Designing a minibinder against bacterial peptide deformylase

The target is bacterial peptide deformylase: MKYRILHYGEAELRKNCEPINEITEEIKQLVSDMFETMYDAKGVGLAAPQVGKNIRLAIIDIGDDPIVMINPEIIKKSGKETCLEGCLSFPGLSEKVERAIKVTAEYTDLSGDTYEIEAEGLLARAIQHELDHLDGIVFVDRISKARKIQIKNDLEAIKNGETLYEEEYEDEYDDEIDEDLE

The starting binder is: MELTAKEKVYLEHAEWLLEKKGIDAEEIMELIKNKNGDLVLSPEAAKYYIEFLEDVNGGVVLF

This is the structural model for those sequences.
Amino acid sequence: MKYRILHYGEAELRKNCEPINEITEEIKQLVSDMFETMYDAKGVGLAAPQVGKNIRLAIIDIGDDPIVMINPEIIKKSGKETCLEGCLSFPGLSEKVERAIKVTAEYTDLSGDTYEIEAEGLLARAIQHELDHLDGIVFVDRISKARKIQIKNDLEAIKNGETLYEEEYEDEYDDEIDEDLE
Amino acid sequence: MELTAKEKVYLEHAEWLLEKKGIDAEEIMELIKNKNGDLVLSPEAAKYYIEFLEDVNGGVVLF
């Protein structure tokens, strides 16, 4: 089953998520449905609050083994790097966000086993992005105040259920055409 | 037989690799299961997965 992805302004995105105390068949089904939702939207990560479930569950697939994180925690961070991020809950919006380059995270998987992972680069960024969602933190909370002012109208548009303009990125050659039909 | 959302995105990735990188679609369509039984990309295809997603998402990775 594919879930609707909640957008900025919906209350679930701002709640602190509850721990998962038991890995039920409902949780296993939700994980399966979250992966379906994430792949259909062409994302690399999805947190349970983005599908309206305020529990400490997140998933990631950056092209390697898919990862299911139950009750995850970051226990170490090092380095810093600023890179462009988008989010499935902010359609059409991307912003540069400073994150740690490396993280050590602990989490439980669907079999109830506990893991410690040392991640760097894109995977480290994905883990930090998803775990923020579990604490009711969204990526625009981590941009400059000046930048947040500049995008205020875009944020209001997303809150109102509007789709932002599809921006053409500047490349030497671009075949993509955005056509409006009435 | 309907494809899953994962299978659909992996097929799009395969088409993108041929079109944009000139990489053989058979290598891209090789589906491998990991230790947990999850369907995963071959190591060769996995190298380009993020670049593919970034390209089709208008220059952004969706975390």

All structures and binding outcomes here come from computer prediction, not from laboratory measurement.

1. What does Asp55Tyr do in the binder's third helix? Prediction: binding is about the same as for the starting design, which remains the reference, meaning the design each mutant is built on and compared with. Neither the acid nor the aromatic ring makes a lasting contact with the target.

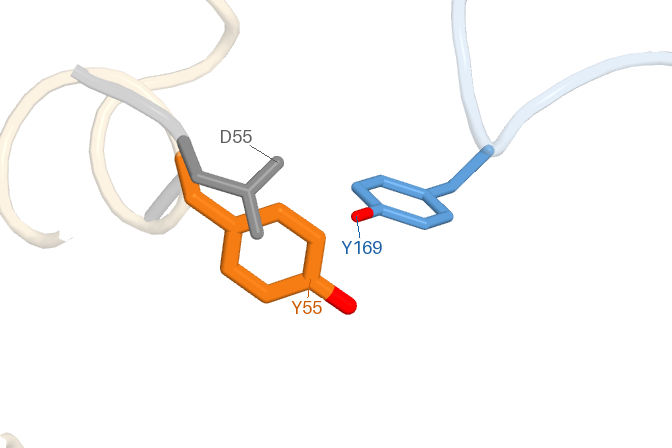
Asp55Tyr near target Tyr169, with the old side chain gray, the new one orange and the target blue. These views use one predicted model apiece and draw its polar contacts as dashes; the discussion ignores those that don't recur across predictions.

2. How does Ala5Ser fare in the first helix? Prediction: modelled binding is essentially unchanged, so Ala5 stays. Serine keeps alanine's contacts with target Glu36, Tyr39 and Asp40 and adds hydrogen bonds to Glu36. These may simply replace bonds to water, for little net gain.

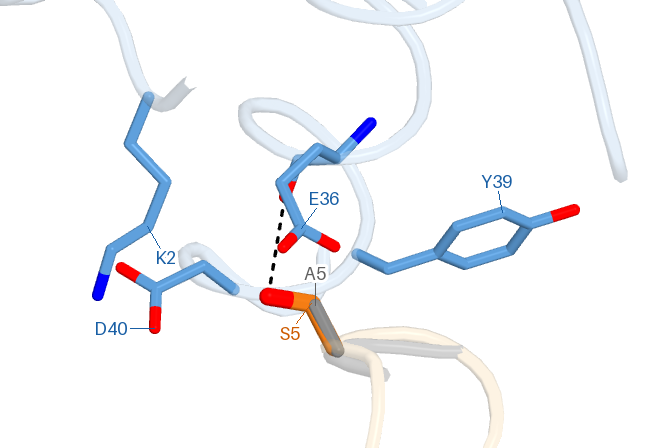
Ala5Ser with target Lys2, Glu36, Tyr39 and Asp40.

3. What if Tyr49Trp, Ile50Met and Gly59Val come together? Prediction: the mutant greatly underperforms in silico. In the reference, third-helix Tyr49 rests on target Ile62 and Gly63, Ile50 meets target Ile62 and Leu122, and Gly59 in the C-terminal tail grazes target Leu84. The new side chains may crowd these sites, but the model cannot place the mutant reliably.

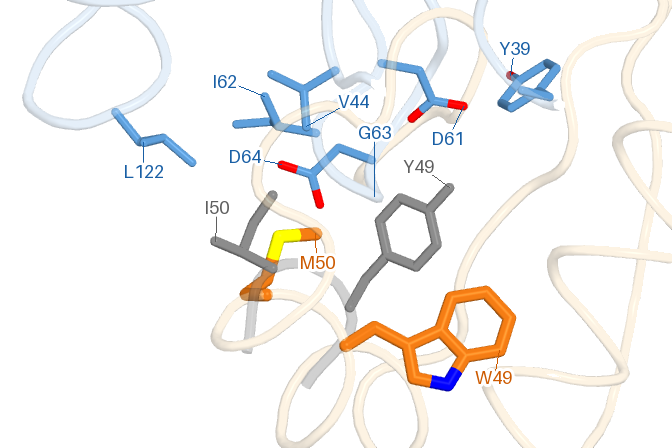
Ile50Met and Tyr49Trp overlaid on the reference pose, near target Ile62, Gly63 and Leu122.

4. What follows from Val9Leu in the first helix? Prediction: the replacement is expected to improve binding, and the mutant becomes the reference. Both side chains lie against target Tyr39 and Lys42. The longer leucine probably fits more snugly against the tyrosine ring and the lysine's hydrocarbon stem.

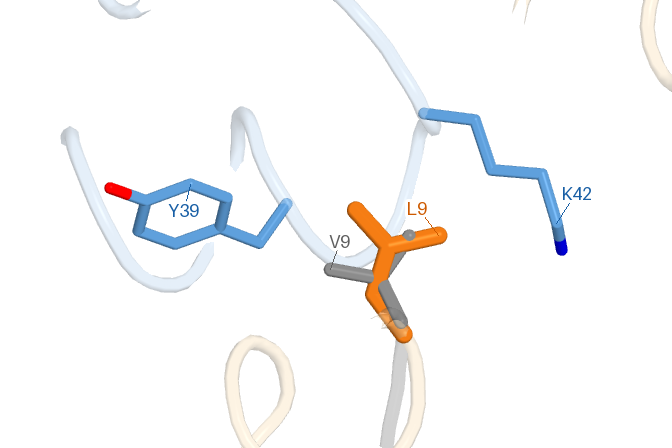
Val9Leu with target Tyr39 and Lys42.

5. What about Lys6Ile, Gly58Arg and Leu62Glu? Prediction: computed binding is sharply reduced, and no dependable pose emerges. In the reference, Lys6 touches target Tyr39, Gly58 has no regular partner, and Leu62 pairs its backbone with target Val44 while leaning on target Gly86 and Leu88. A charge at that nonpolar spot is a plausible cause, though it is not tested alone.

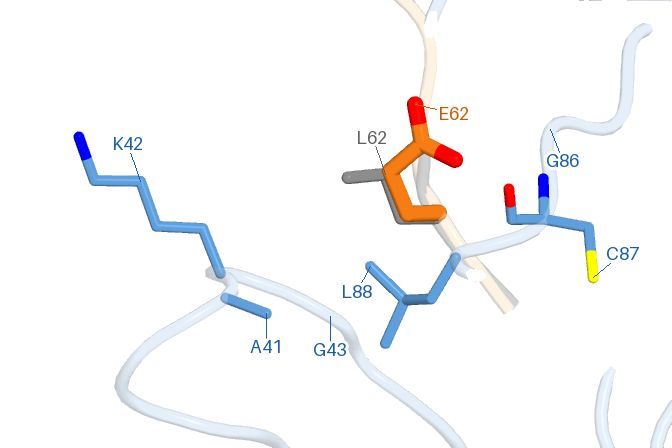
Leu62Glu near target Gly86, Cys87 and Leu88.

6. How do Lys6Asp, Tyr49Ile and Phe63Tyr combine? Prediction: by the model, this mutant is far less likely to bind. The original residues reach target Tyr39, target Ile62 and Gly63, and a target pocket that includes Val44, Leu122 and His129, respectively. The new pose is too uncertain to show which replacement matters.

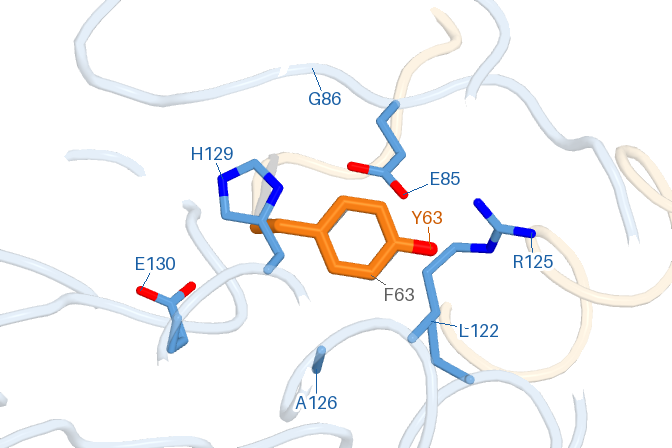
Phe63Tyr near target Leu122, Arg125 and His129.

7. What is the effect of Ala5Asn, Leu53Gln and Asn57Asp? Prediction: they are expected to impair binding severely. In the reference, Ala5 sits close against the target helix bearing Glu36, while Leu53 touches target Lys42 and Asn57 hydrogen-bonds to that lysine's backbone. Glutamine is less hydrophobic than leucine, and aspartate lacks asparagine's side-chain hydrogen-bond donor, but without a trustworthy pose these remain possible reasons only.

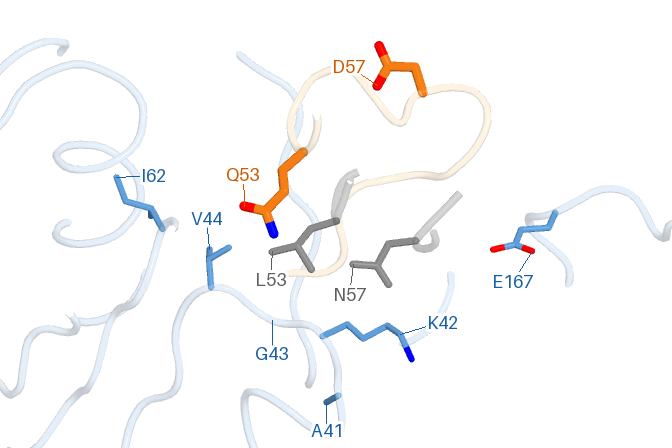
Leu53Gln and Asn57Asp overlaid on the reference pose, near target Lys42, Gly43 and Val44.

8. What happens with Glu30Tyr, Ser42Ala and Val61Leu? Prediction: the mutant outperforms the reference in silico, and all three replacements are carried forward. Binder positions 30 and 42 engage no target residue before or after. Tail residue 61 keeps its backbone hydrogen bond to target Gly86, but its side chain shifts from target Val44 to Leu122. That hydrophobic contact may help, although its share cannot be separated out.

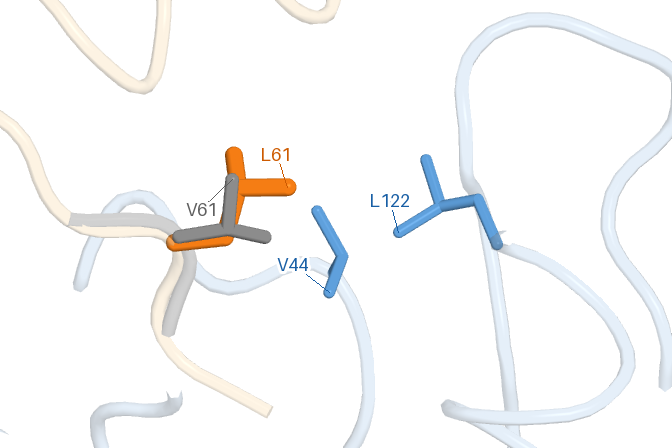
Val61Leu with target Val44 and Leu122.

9. What does Leu18Lys do in the first helix? Prediction: modelled binding holds level, and Leu18 stays. Neither residue settles against the target, which probably explains why the added charge matters so little.

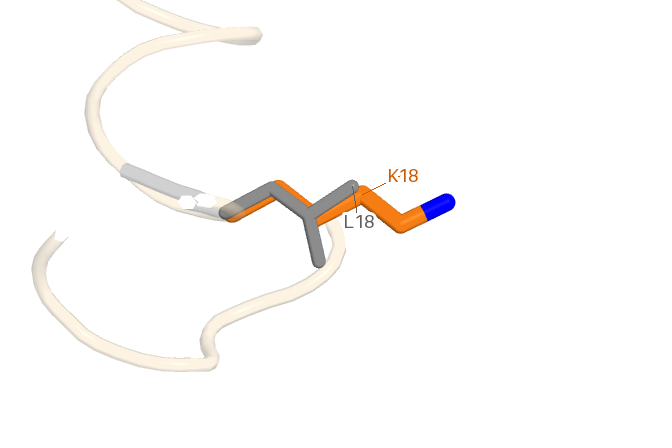
Leu18Lys, with no target residue near enough to draw.

10. How do Leu3Glu, Lys6Arg and Ile50Ala fare? Prediction: computed binding is reduced. Binder position 3 stays out of contact and Arg6 still meets target Tyr39, but Ala50 hardly reaches target Ile62 and Leu122. Lost hydrophobic packing probably outweighs the new contacts that binder Tyr10 and Tyr49 make with target Asp61, and binder Leu41 with target Gly63.

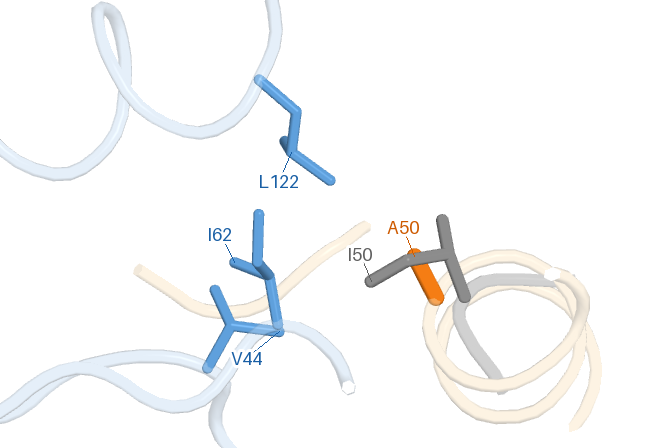
Ile50Ala with target Val44, Ile62 and Leu122.

11. What about Leu9Phe, Val40Ala and Leu61Phe? Prediction: the mutant underperforms by a wide margin in silico. Both phenylalanines keep the leucines' partners, while Ala40, in the second strand, gives up a faint touch on target Asp65 and Pro66. Binder Ala5 loses its hydrogen bond to target Glu36 and its contact with Tyr39, suggesting that the bulkier rings nudge the binder out of place.

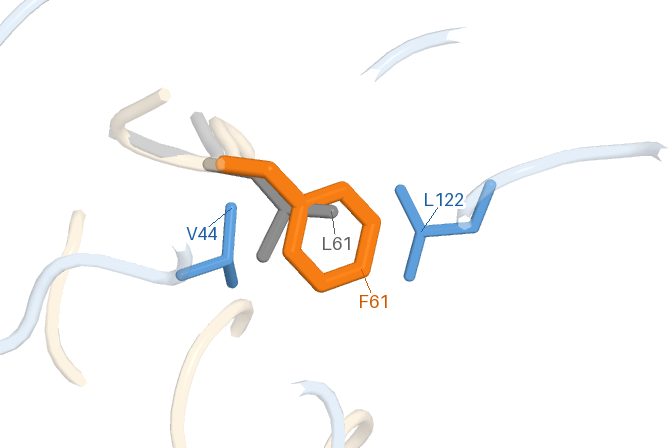
Leu61Phe with target Val44 and Leu122.

12. What does Phe63Tyr do by itself? Prediction: modelled binding is about the same, and Phe63 stays. Either ring contacts target Val44, Glu85, Leu122, Arg125, Ala126 and His129, with the backbone bonded to target Gly86. The pocket seems to tolerate the hydroxyl, so the drop in mutant 6 more likely involves its other replacements.

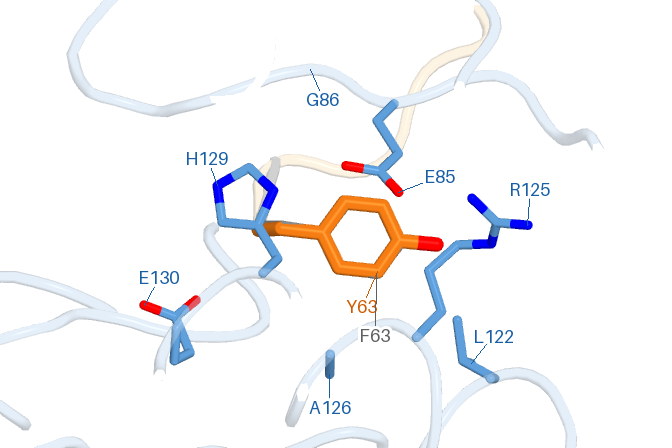
Phe63Tyr among target Glu85, Leu122, Arg125, Ala126 and His129.

13. What comes of Ala5Leu, Tyr49His and Phe63Met? Prediction: this mutant is less likely to bind, by the model. Leu5 trades target Tyr39 for Lys2, and His49 retains target Ile62 and Gly63. Met63 gains a backbone hydrogen bond to target His129 but loses target Leu122. A flexible chain may fill the pocket less well than a ring, though the other replacements could contribute.

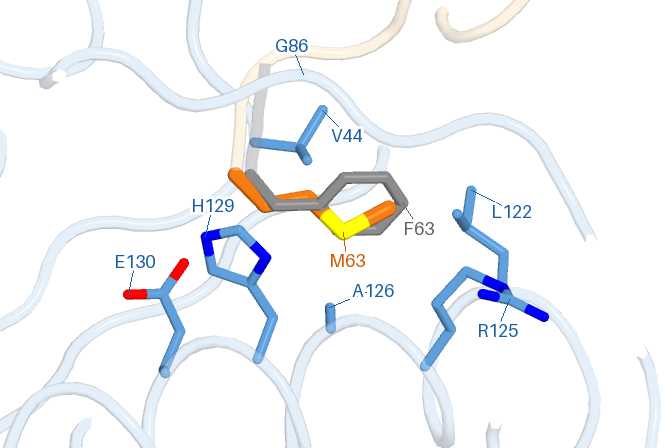
Phe63Met near target Val44, Leu122 and His129.

14. How do Lys6Tyr, Ile50Leu and Leu62His combine? Prediction: computed binding falls steeply. Tyr6 still meets target Tyr39, and His62 keeps leucine's contacts while adding target Cys87. However, Leu50 loses target Leu122, and binder Ala5 and Asn34 lose their hydrogen bonds to target Glu36 and Asp65. The altered shape at position 50 and a polar ring beside target Leu88 are both plausible causes.

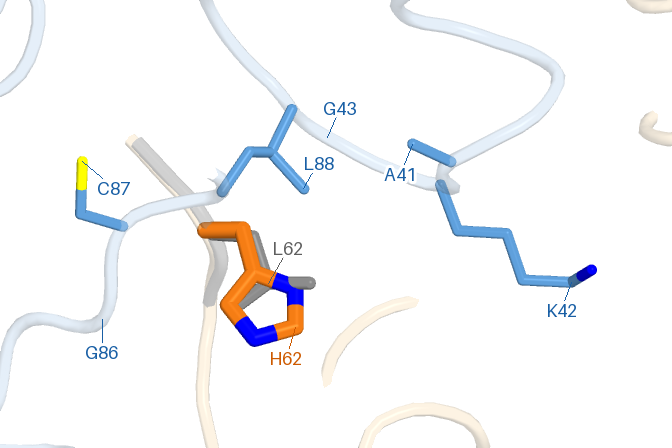
Leu62His near target Gly86, Cys87 and Leu88.

15. What does Asn34Asp do in the first strand? Prediction: the replacement is expected to impair binding. Asparagine touches and hydrogen-bonds to target Asp65, whereas aspartate holds no contact. Repulsion between the two acids may matter more than the missing bond itself.

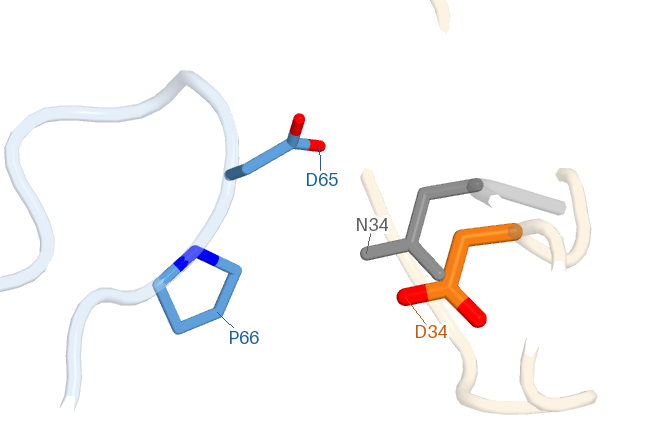
Asn34Asp with target Asp65 and Pro66.

16. What if Ile50Val, Leu53Val and Leu61Val are made together? Prediction: the mutant underperforms in silico. Val50 keeps isoleucine's partners, but Val53 only brushes target Lys42 and Val44, and Val61 returns from target Leu122 to Val44. Binder Val60 also loses target Leu84. The shorter side chains appear to leave the interface underfilled.

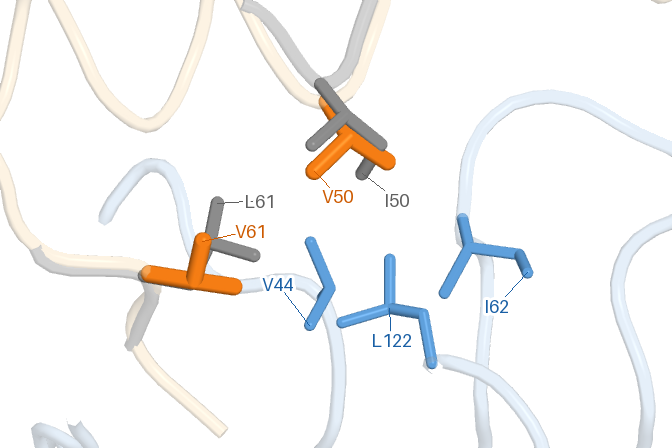
Leu61Val and Ile50Val with target Val44, Ile62 and Leu122.

17. What is the effect of Thr4Arg, Leu9Tyr and Val60Tyr? Prediction: modelled binding is greatly reduced. Arg4 drops threonine's slight contact with target Glu36, Tyr9 swaps target Lys42 for Asp40, and Tyr60 adds target Gly86 to Leu84 and Ser94. Despite some new contacts elsewhere, binder Ala5 loses target Tyr39, Asp40 and its hydrogen bond to Glu36. As in mutant 11, a ring at position 9 may displace the first helix.

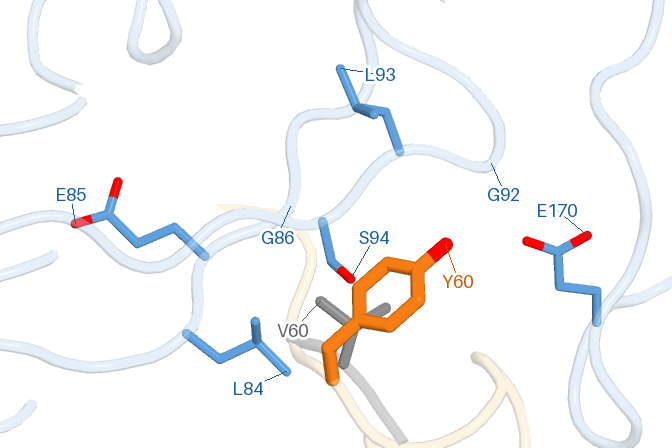
Val60Tyr near target Leu84, Gly86 and Ser94.

18. How do Met1Pro, His13Phe and Asn34Val fare? Prediction: computed binding is improved, and the mutant becomes the reference. None of the new residues holds a target contact, and Val34 gives up the hydrogen bond to target Asp65, which therefore seems dispensable. Elsewhere, binder Leu41 and Ala46 now meet target Gly63, and binder Val60 reaches target Glu85. The binder may sit slightly differently, but the contacts do not reveal which replacement is responsible.

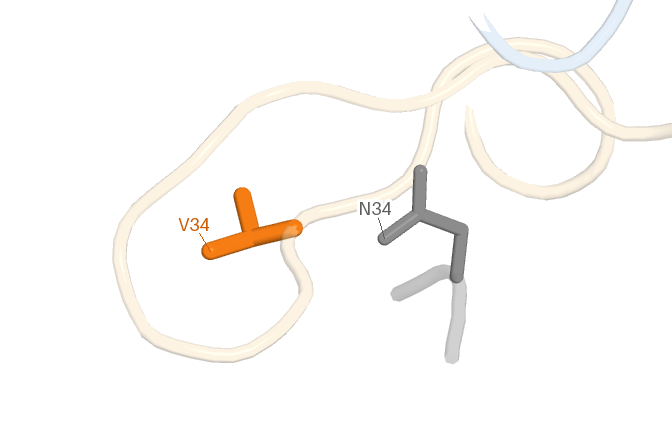
Asn34Val, with the old binder overlaid on the new pose and no target residue near enough to draw.

The best design overall is mutant 18, which far outperforms the starting binder in silico. It carries Met1Pro, Val9Leu, His13Phe, Glu30Tyr, Asn34Val, Ser42Ala and Val61Leu.

Its sequence is: PELTAKEKLYLEFAEWLLEKKGIDAEEIMYLIKVKNGDLVLAPEAAKYYIEFLEDVNGGVLLF

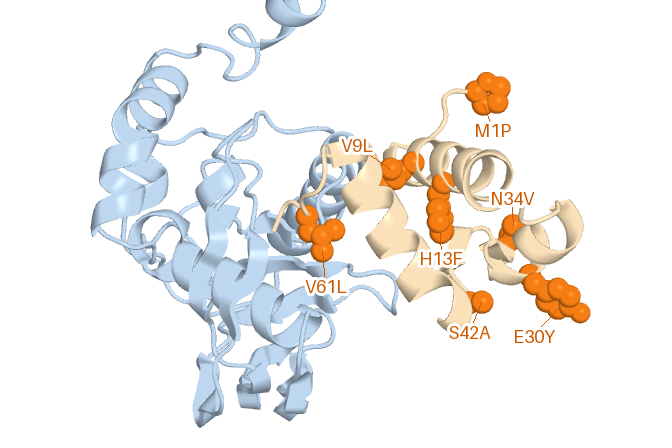
The final complex, with the target pale blue, the binder pale orange and the side chains that differ from the start as orange spheres.

Against this target, the predictions favor a hydrophobic binder tail whose backbone hydrogen-bonds to target Val44 and Gly86. Val60 lies by target Leu84, Leu61 reaches target Leu122, and Leu62 rests on target Leu88. Position 63 fills the pocket by target His129 about equally well with phenylalanine or tyrosine.

In the binder's third helix, they favor keeping aromatic Tyr49 and aliphatic Ile50 against target Ile62, with Leu53 and the amide of Asn57 at target Lys42. The first helix suits a small alanine or serine at position 5 and leucine at position 9, the only gain traced to a single replacement. Beside them, Lys6 touches target Tyr39 and Glu12 forms a salt bridge with target Lys42.

The predictions disfavor aspartate at binder position 34, near target Asp65. With less certainty, because these replacements come in groups, they also argue against aromatic rings at 9 and 61, charged or polar residues at 62, and shorter side chains at 50 and 53.